Side-chain swaps in a minibinder against a Clostridium RCK domain

The surface covered by the binder was a mostly helical patch on an RCK N-terminal domain-containing protein from Clostridium, where aromatic and aliphatic side chains lay among charged ones. The binder was a 91-residue miniprotein that faced this patch with strands and loops. All the structures and binding changes described here are a computational model's predictions, and none was observed in an experiment.

Target sequence: MFVVVISESKFINRYKESLEGLSLDFSNVISPQELSPASSDIFNNYLLKRADVVVIITPKDQFNFYISKVCKTFYETRKVITLINNSNNKDVFASIGVLDVIDFNCYAKETLYKFLEKGAI

Starting binder sequence: MEDEDEDEDYQSVFVQISDDMLAEVLRSIKKPGRYYAFIYYRKNGKLKVAVYEIDIEKLSKKEIKAWVRKNVKKILKKVKVYELPDLEFEL

The predicted pose of the binder on its target:
Amino acid sequence: MFVVVISESKFINRYKESLEGLSLDFSNVISPQELSPASSDIFNNYLLKRADVVVIITPKDQFNFYISKVCKTFYETRKVITLINNSNNKDVFASIGVLDVIDFNCYAKETLYKFLEKGAI
Amino acid sequence: MEDEDEDEDYQSVFVQISDDMLAEVLRSIKKPGRYYAFIYYRKNGKLKVAVYEIDIEKLSKKEIKAWVRKNVKKILKKVKVYELPDLEFEL
């Protein structure tokens, strides 16, 4: 299984120690700048062509959607996992078959709710 | 000079449907004749997108553009429309 990660190196480095138990291969990381619409090289990316799974972790949902779109439609990547920074964008990602979304704000809210419920005991 | 790229290998094409509506068609690298049409338009000040899968024979760039123009109204009746993430996108 060949996994490609699209993220800035400082985001990956910040979480690398926390993620070591997941057996992720951080050697296949593409910088977002290499895939910008201005470069037009996204359709000629060797790693994306080979990828079975693409993981997208960037702070801009418009960019995350752009990459997801190309992966799911042009490359027909088997699985795309993406960060979403605005929960309202979940449905448009689902429209292109990207169901595996990471919504940190949603997770934080769910965790707070669980703590409040536990405290009510 | 629209005909210059008609027979060349292409990954995507843009089709201006009207002043307010743009189609982007992405061709699958894996299956000839599979296309994905992204119909972008503005409604009530918000940018919208509809996505439609086209499974047909392999078409030239000119042929897929014509297909989309002919079928856009039917597509928009069939598919759910979503609000795009905050994209800088000119109609």
């Amino acid at each position: 299984m060949f996994v490609v990660v699209i993220s800035e190196s400082k985001f990956i480095n910040r979480y690398k120690e926390s993620l070591e138990g997941l057996s992720l291969d951080f050697s296949n990381v593409i910088s977002p700048q290499e895939l910008s619409p201005a470069s037009s090289d996204i359709f000629n990316n060797y790693l994306l062509k080979r990828a079975d799974v693409v993981v997208i972790i960037t702070p801009k949902d418009q960019f995350n959607f752009y990459i997801s779109k190309v992966c799911k439609t042009f490359y027909e990547t088997r699985k795309v996992i993406t960060l979403i920074n605005n929960s309202n964008n979940k449905d448009v990602f689902a429209s292109i078959g990207v169901l595996d979304v990471i919504d940190f704000n949603c997770y934080a809210k769910e965790t707070l709710y669980k703590f409040l419920e536990k405290g009510a005991i | 000079m629209e005909d210059e790229d008609e027979d060349e290998d292409y990954q995507s094409v843009f089709v201006q449907i009207s002043d307010d509506m743009l189609a982007e068609v992405l061709r699958s690298i894996k299956k000839p004749g599979r296309y994905y049409a992204f119909i972008y338009y503005r409604k009530n000040g918000k940018l919208k997108v509809a996505v439609y899968e086209i499974d047909i024979e392999k078409l030239s760039k000119k042929e897929i553009k014509a297909w989309v123009r002919k079928n856009v109204k039917k597509i928009l009746k069939k598919v759910k429309v979503y609000e795009l993430p905050d994209l800088e996108f000119e109609l």

At the start, the binder's second and third strands lay against target Lys69 and Thr73. The loop between them reached target Phe74, Tyr75 and Glu76, and a loop near the binder's C-terminus covered the region around target Phe65 and Val92. Each mutant was compared with the best design up to that point, called the parent sequence.

Mutant 1. E88A left the predicted affinity essentially unchanged. Binder position 88 lay in the C-terminal loop and had no stable contact with the target as either glutamate or alanine, so removing the charge probably gave up little. A hydrogen bond appeared elsewhere, from binder Tyr36 to target Glu76, without a clear benefit. The swap was not kept.

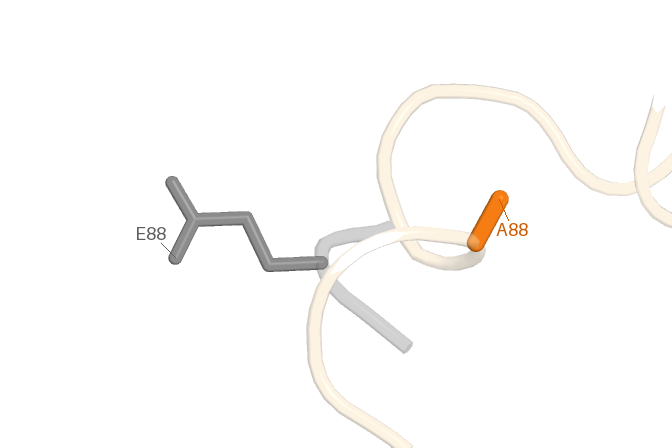
E88A with the old binder laid onto the new pose, the old side chain gray and the new one orange; target residues, blue in these close-ups, are too distant to be drawn here. Only one of the repeated predictions is pictured each time, with dashes for its possible hydrogen bonds; the text follows the consensus of the predictions, so the two can differ.

Mutant 2. R27W was predicted to destabilize the complex severely. Binder Arg27, on the second strand, had only grazed target Phe74, yet with tryptophan there the model could not place the binder with confidence. So slight a contact does not explain the loss. A bulky, rigid ring may have disturbed the strand or its neighbors. The parent sequence stayed.

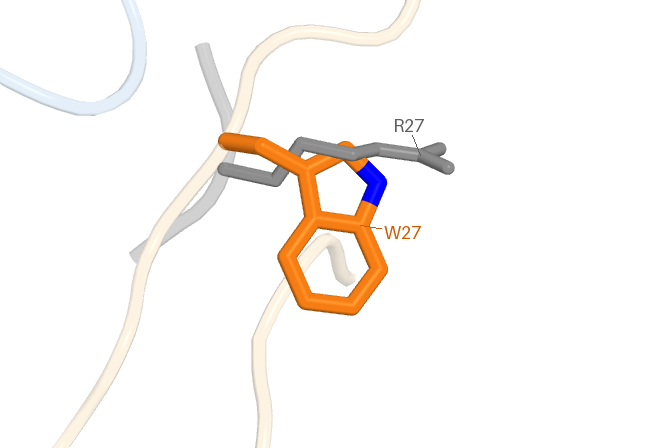
R27W, with the mutant laid onto the earlier design's pose and no target residue near enough to be drawn.

Mutant 3. R27M/Y36K was computed to be highly unfavorable. Binder Arg27 had lain at the fringe of target Phe74, while binder Tyr36, on the third strand, had rested against target Thr73. The mutant had no reliable binding pose and was dropped. Trading a ring for a flexible cation near the target's lysines could have been costly, but the two swaps were not separated.

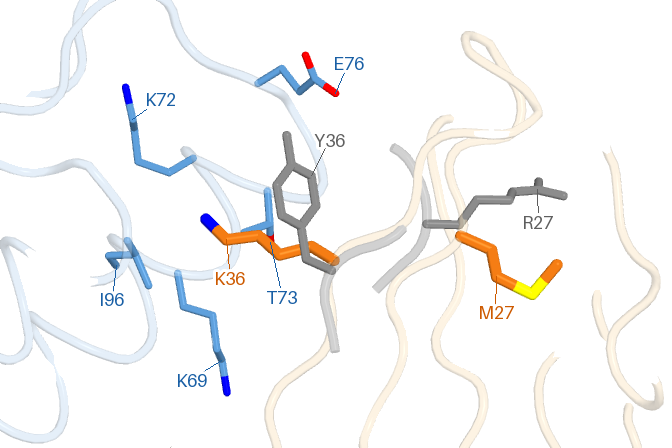
R27M/Y36K laid onto the earlier design's pose, with target Lys69, Lys72, Thr73, Glu76 and Ile96.

Mutant 4. With K30N/R34Q, the modelled interaction got much weaker. Binder Lys30 had lain against target Tyr75 and hydrogen-bonded to the backbone of target Glu76, whose side chain formed a salt bridge with binder Arg34. The shorter, neutral amides removed two positive charges near that acid, a plausible reason why no dependable pose emerged. Neither swap was carried forward.

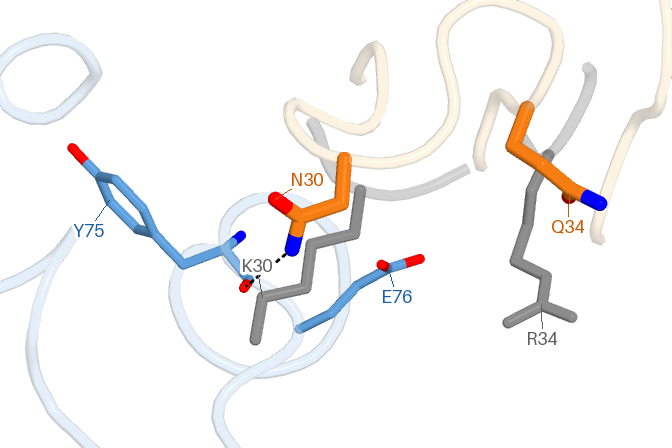
K30N/R34Q, shown with target Tyr75 and Glu76.

Mutant 5. F38Q gave a far lower predicted affinity. From the third strand, the ring of binder Phe38 had packed against target Lys69, Thr73 and Ile96. Even lysine and threonine offer nonpolar carbon surface, and a polar glutamine presumably covered it poorly. The binder's placement became uncertain after this one swap, and phenylalanine was retained.

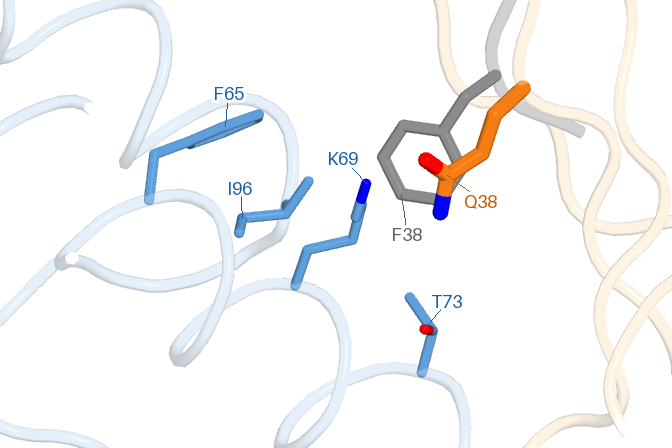
F38Q laid onto the earlier design's pose, with target Phe65, Lys69, Thr73 and Ile96.

Mutant 6. K31Y was predicted to stabilize the complex. Binder Lys31, in the loop after the second strand, had made no lasting contact, whereas tyrosine packed against target Glu76. Binder Tyr36 also gained a hydrogen bond to that glutamate. Since the same bond had appeared in mutant 1 to no clear effect, the ring's new packing seemed the likelier source of the gain. This mutant became the parent sequence.

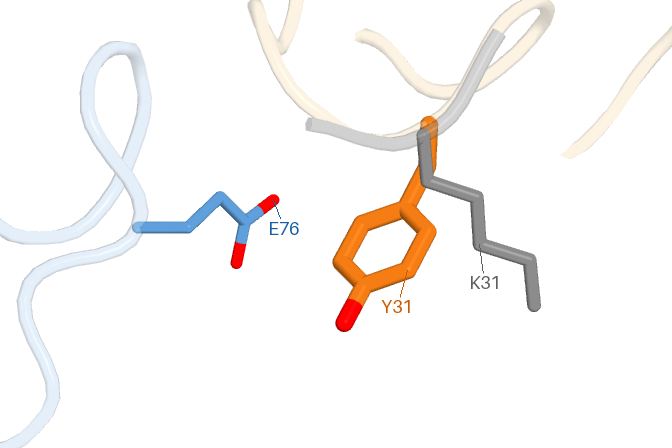
K31Y, shown with target Glu76.

Mutant 7. Q11I/P85H made the modelled interaction much stronger. At binder loop position 11, isoleucine touched the same target residues as glutamine had, Phe43 and Phe74, but offered those rings a wholly nonpolar side chain. Binder Pro85 only skimmed target Asn89 in the model of the current parent sequence. Histidine there packed against target Asn88 and made a backbone hydrogen bond to Asn89. Either swap could have supplied the gain, and both were carried forward.

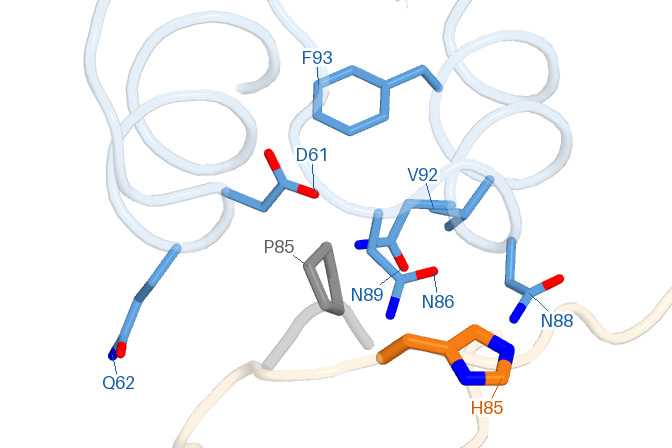
P85H, shown with target Asp61, Gln62, Asn86, Asn88, Asn89, Val92 and Phe93.

Mutant 8. For E24A/Y36F, the predicted affinity was much lower. Binder Glu24, on the second strand, had packed against target Lys69 and formed a salt bridge with it. Binder Tyr36 had touched target Thr73 and Glu76 and hydrogen-bonded to the latter. The swaps removed a carboxylate and a hydroxyl, the groups that made these polar links, and the model found no convincing pose. Their separate costs remained unknown, and both were discarded.

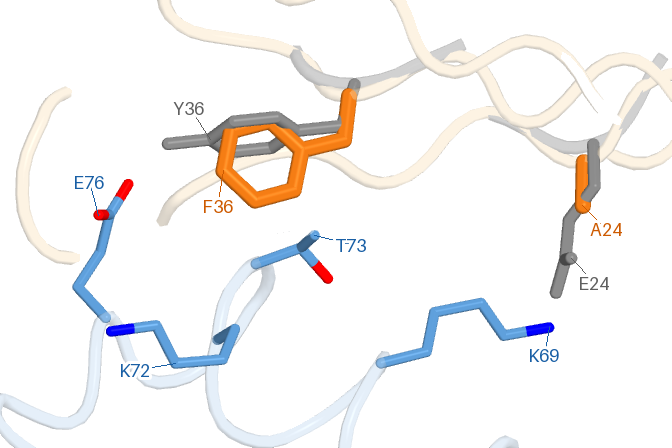
E24A/Y36F laid onto the earlier design's pose, with target Lys69, Lys72, Thr73 and Glu76.

Mutant 9. L26F/S28G was predicted to destabilize the complex greatly. Binder Leu26, on the second strand, had touched target Phe43 and Lys69, while the larger phenylalanine met Lys69, Val70 and Thr73. In the adjoining loop, binder Ser28 had packed against and hydrogen-bonded to target Glu76, but glycine only brushed Thr73, Phe74 and Glu76. Binder Tyr36 lost its hold on Glu76 too. The added bulk, a looser loop or both may have upset the fit, and the parent sequence stood.

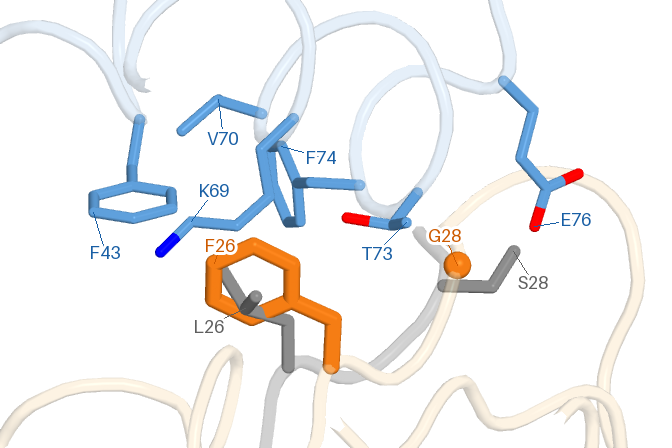
L26F/S28G, shown with target Phe43, Lys69, Val70, Thr73, Phe74 and Glu76.

Mutant 10. S12A/K30E was computed to be strongly unfavorable. On the binder's first strand, alanine gave up the faint contact of Ser12 with target Phe43. At binder position 30, glutamate still packed against target Glu76 as lysine had, but this put two negative charges together, and binder Tyr36 stopped packing there. Repulsion was a reasonable suspect, in keeping with mutant 4, although K30E was not tested alone. The pair was rejected.

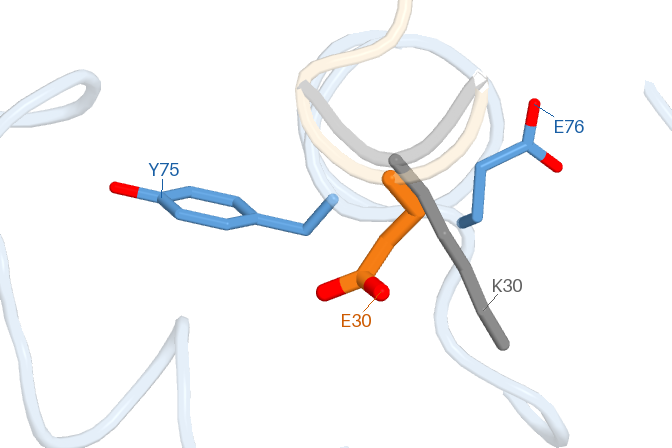
K30E, shown with target Tyr75 and Glu76.

Mutant 11. L26E made the modelled interaction far weaker. Where binder Leu26 had packed against target Phe43 and Lys69, glutamate touched Phe43 and Phe74, formed a salt bridge with Lys69, and hydrogen-bonded to Thr73 and the Phe74 backbone. Binder Glu24 and Ile29 also gained contacts, with target Tyr66 and Lys49 respectively. However, binder Tyr36 let go of target Glu76, and binder Tyr40 lost its hydrogen bond to target Lys69. Those losses, together with the cost of stripping water from a charge beside aromatic rings, may have outweighed the new bonds. Leucine stayed.

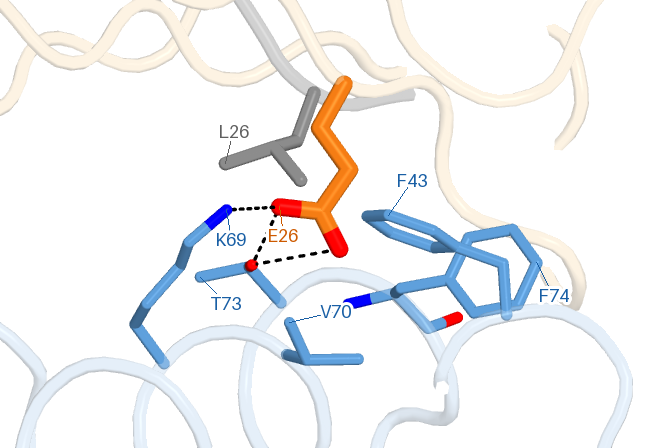
L26E, shown with target Phe43, Lys69, Val70, Thr73 and Phe74.

Mutant 12. E24D/Y82F lowered the predicted affinity sharply. The shorter aspartate at binder position 24 kept the salt bridge to target Lys69 but no longer packed against it. At binder loop position 82, phenylalanine touched target Asp91, Val92 and Ser95, just as tyrosine had. Elsewhere, binder Lys30 and Tyr36 lost their packing with target Glu76, as did binder Leu87 with target Phe65. The small changes at the swapped sites did not readily explain so large a drop. Neither swap was kept.

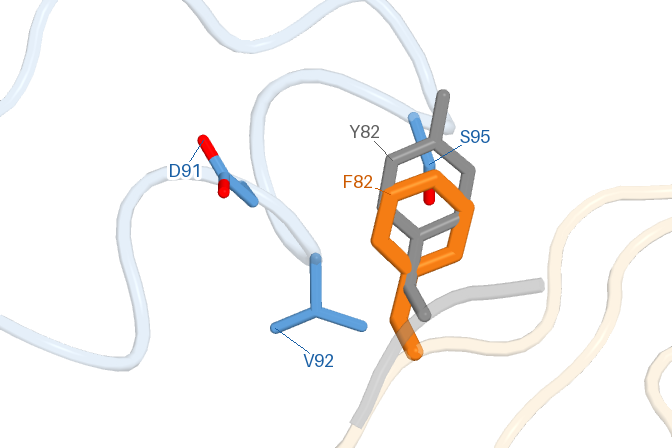
Y82F, shown with target Asp91, Val92 and Ser95.

Mutant 13. I29E was computed to be unfavorable. Binder Ile29, a loop residue, had packed against target Phe74 and Tyr75 and made a backbone-to-backbone hydrogen bond with Phe74. Glutamate preserved that bond, which needs no particular side chain, and still touched Phe74, but it lost Tyr75. A nonpolar group apparently suited this aromatic pair better, and isoleucine was retained.

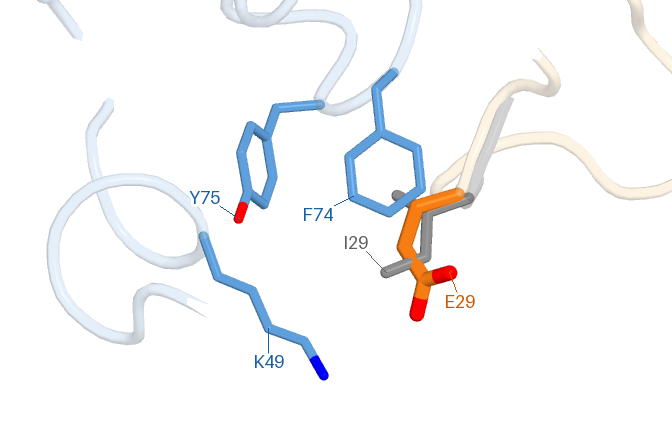
I29E, shown with target Lys49, Phe74 and Tyr75.

Mutant 14. With E24Y/F38E, the modelled interaction became far weaker. Tyrosine at binder position 24 met target Tyr66 instead of forming a salt bridge with Lys69. Glutamate at binder position 38 touched target Phe65 and Lys69, giving up Thr73 and Ile96. The whole binder shifted: its Tyr40 and Leu84 reached target Gln62 and its Val51 reached target Phe65, while its Ser28 left target Glu76 and its Ile29 lost the backbone bond to target Phe74. The result fitted the need for a nonpolar residue suggested by F38Q, though either swap could have contributed. The parent sequence was unchanged.

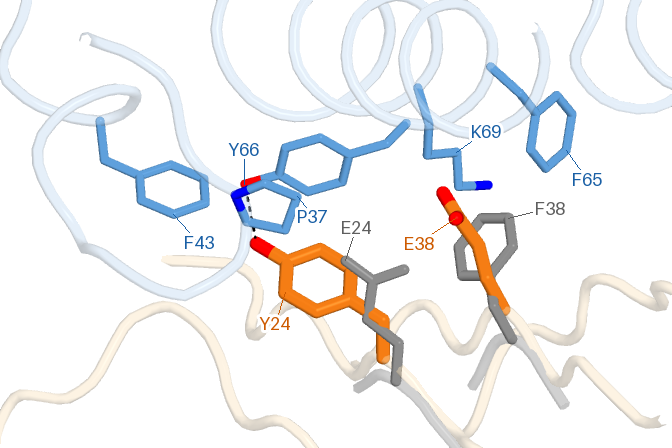
E24Y/F38E with the old binder laid onto the new pose, alongside target Pro37, Phe43, Phe65, Tyr66 and Lys69.

Mutant 15. L26I/L87I gave a higher predicted affinity. Isoleucine at binder position 26 kept the contact with target Lys69 and exchanged Phe43 for Thr73 and Phe74. At binder loop position 87, it touched the same target residues as leucine, Asp61, Gln62 and Phe65. Both swaps preserved size and nonpolar character while moving the branch closer to the backbone, a shape that often suits strands. The contacts hinted at position 26, but its effect was not isolated. This mutant became the parent sequence.

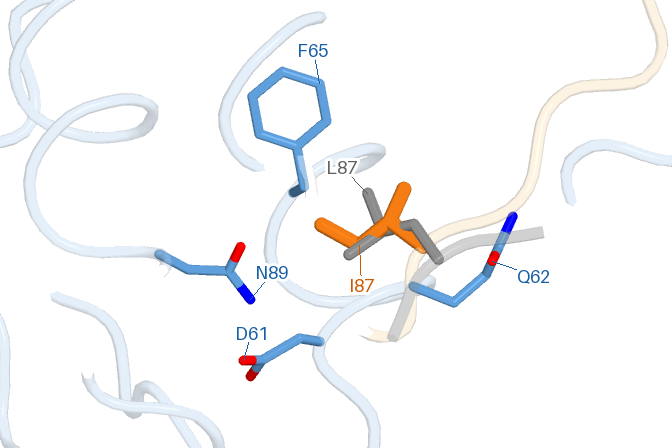
L87I, shown with target Asp61, Gln62, Phe65 and Asn89.

Mutant 16. S28K was predicted to destabilize the complex. Lysine at binder position 28 still packed against target Glu76, but it lost serine's hydrogen bond and formed no salt bridge in return. Binder Lys30 and Arg34 lost their contacts with that glutamate, and binder Ile26 left target Thr73, although binder Ser12 gained packing against target Phe43. A long cation may have crowded a site where a small hydroxyl fitted well, a reading consistent with the glycine in mutant 9 also lacking that hydroxyl. Serine stayed.

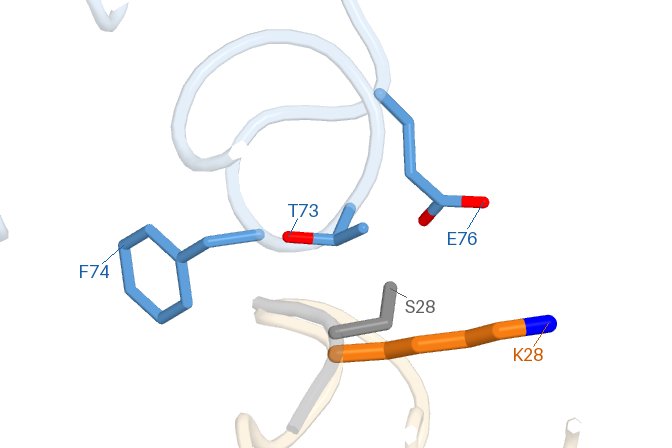
S28K, shown with target Thr73, Phe74 and Glu76.

Mutant 17. R27Q/V51T was computed to be roughly neutral. Binder Arg27 had grazed target Thr73 and Phe74, and glutamine grazed only Phe74. On the binder's fourth strand, Val51 had packed against target Ile96, while the similarly shaped but more polar threonine lightly touched Ser95 and Ile96. Both positions seemed to tolerate these modest changes, unless opposing effects cancelled. The swaps were not adopted.

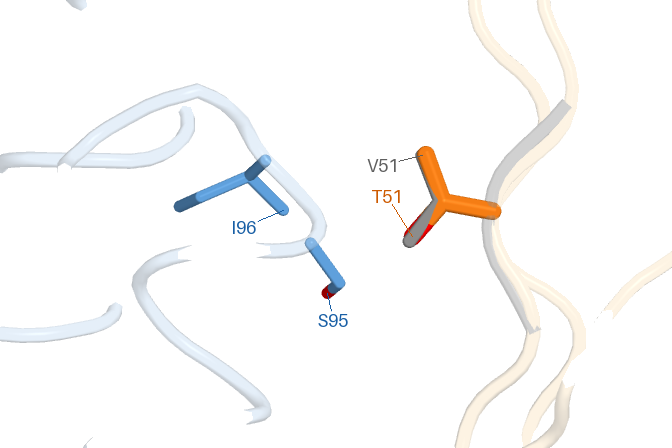
V51T, shown with target Ser95 and Ile96.

The best design overall was mutant 15, which carried Q11I/L26I/K31Y/P85H/L87I relative to the start. Its predicted affinity was far higher than that of the starting binder, and its interface was modelled with confidence.

Final binder sequence: MEDEDEDEDYISVFVQISDDMLAEVIRSIKYPGRYYAFIYYRKNGKLKVAVYEIDIEKLSKKEIKAWVRKNVKKILKKVKVYELHDIEFEL

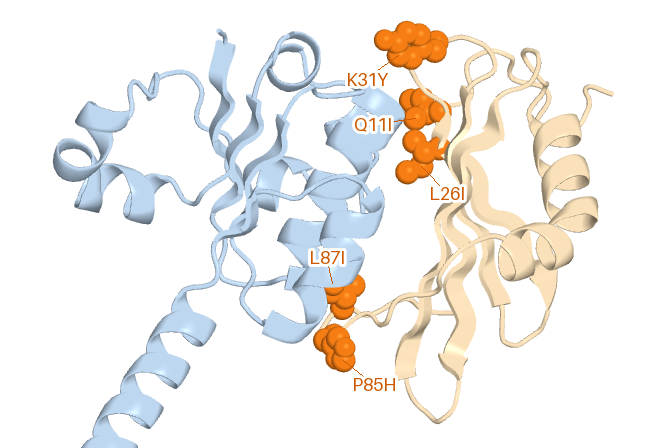
The whole final complex, with the target pale blue, the binder pale orange and the side chains that differ from the start as orange spheres.

On this target, the predictions favored a nonpolar center. Binder Phe38 covered target Lys69, Thr73 and Ile96, while aliphatic residues at binder positions 11, 26 and 29 lay against the patch formed by target Phe43, Thr73, Phe74 and Tyr75. Single swaps argued against glutamine at binder position 38 and glutamate at 26 or 29, even when new polar bonds formed. Binder position 27 appeared to accept glutamine but not tryptophan.

Around that center, the predictions favored well-placed partners for two target charges. Target Glu76 was met by the binder's small Ser28 hydroxyl, its Tyr31 and Tyr36 rings, and its positive Lys30 and Arg34. Target Lys69 was met by binder Glu24 and Tyr40. Lysine at binder position 28 was disfavored, as were mutants that removed the positive charge at 30 or changed 24 or 36, although those three positions were only changed in pairs. The binder's C-terminal loop completed the favored interface, with Tyr82 near target Val92, His85 against target Asn88 and Asn89, and the aliphatic Leu84 and Ile87 on target Phe65.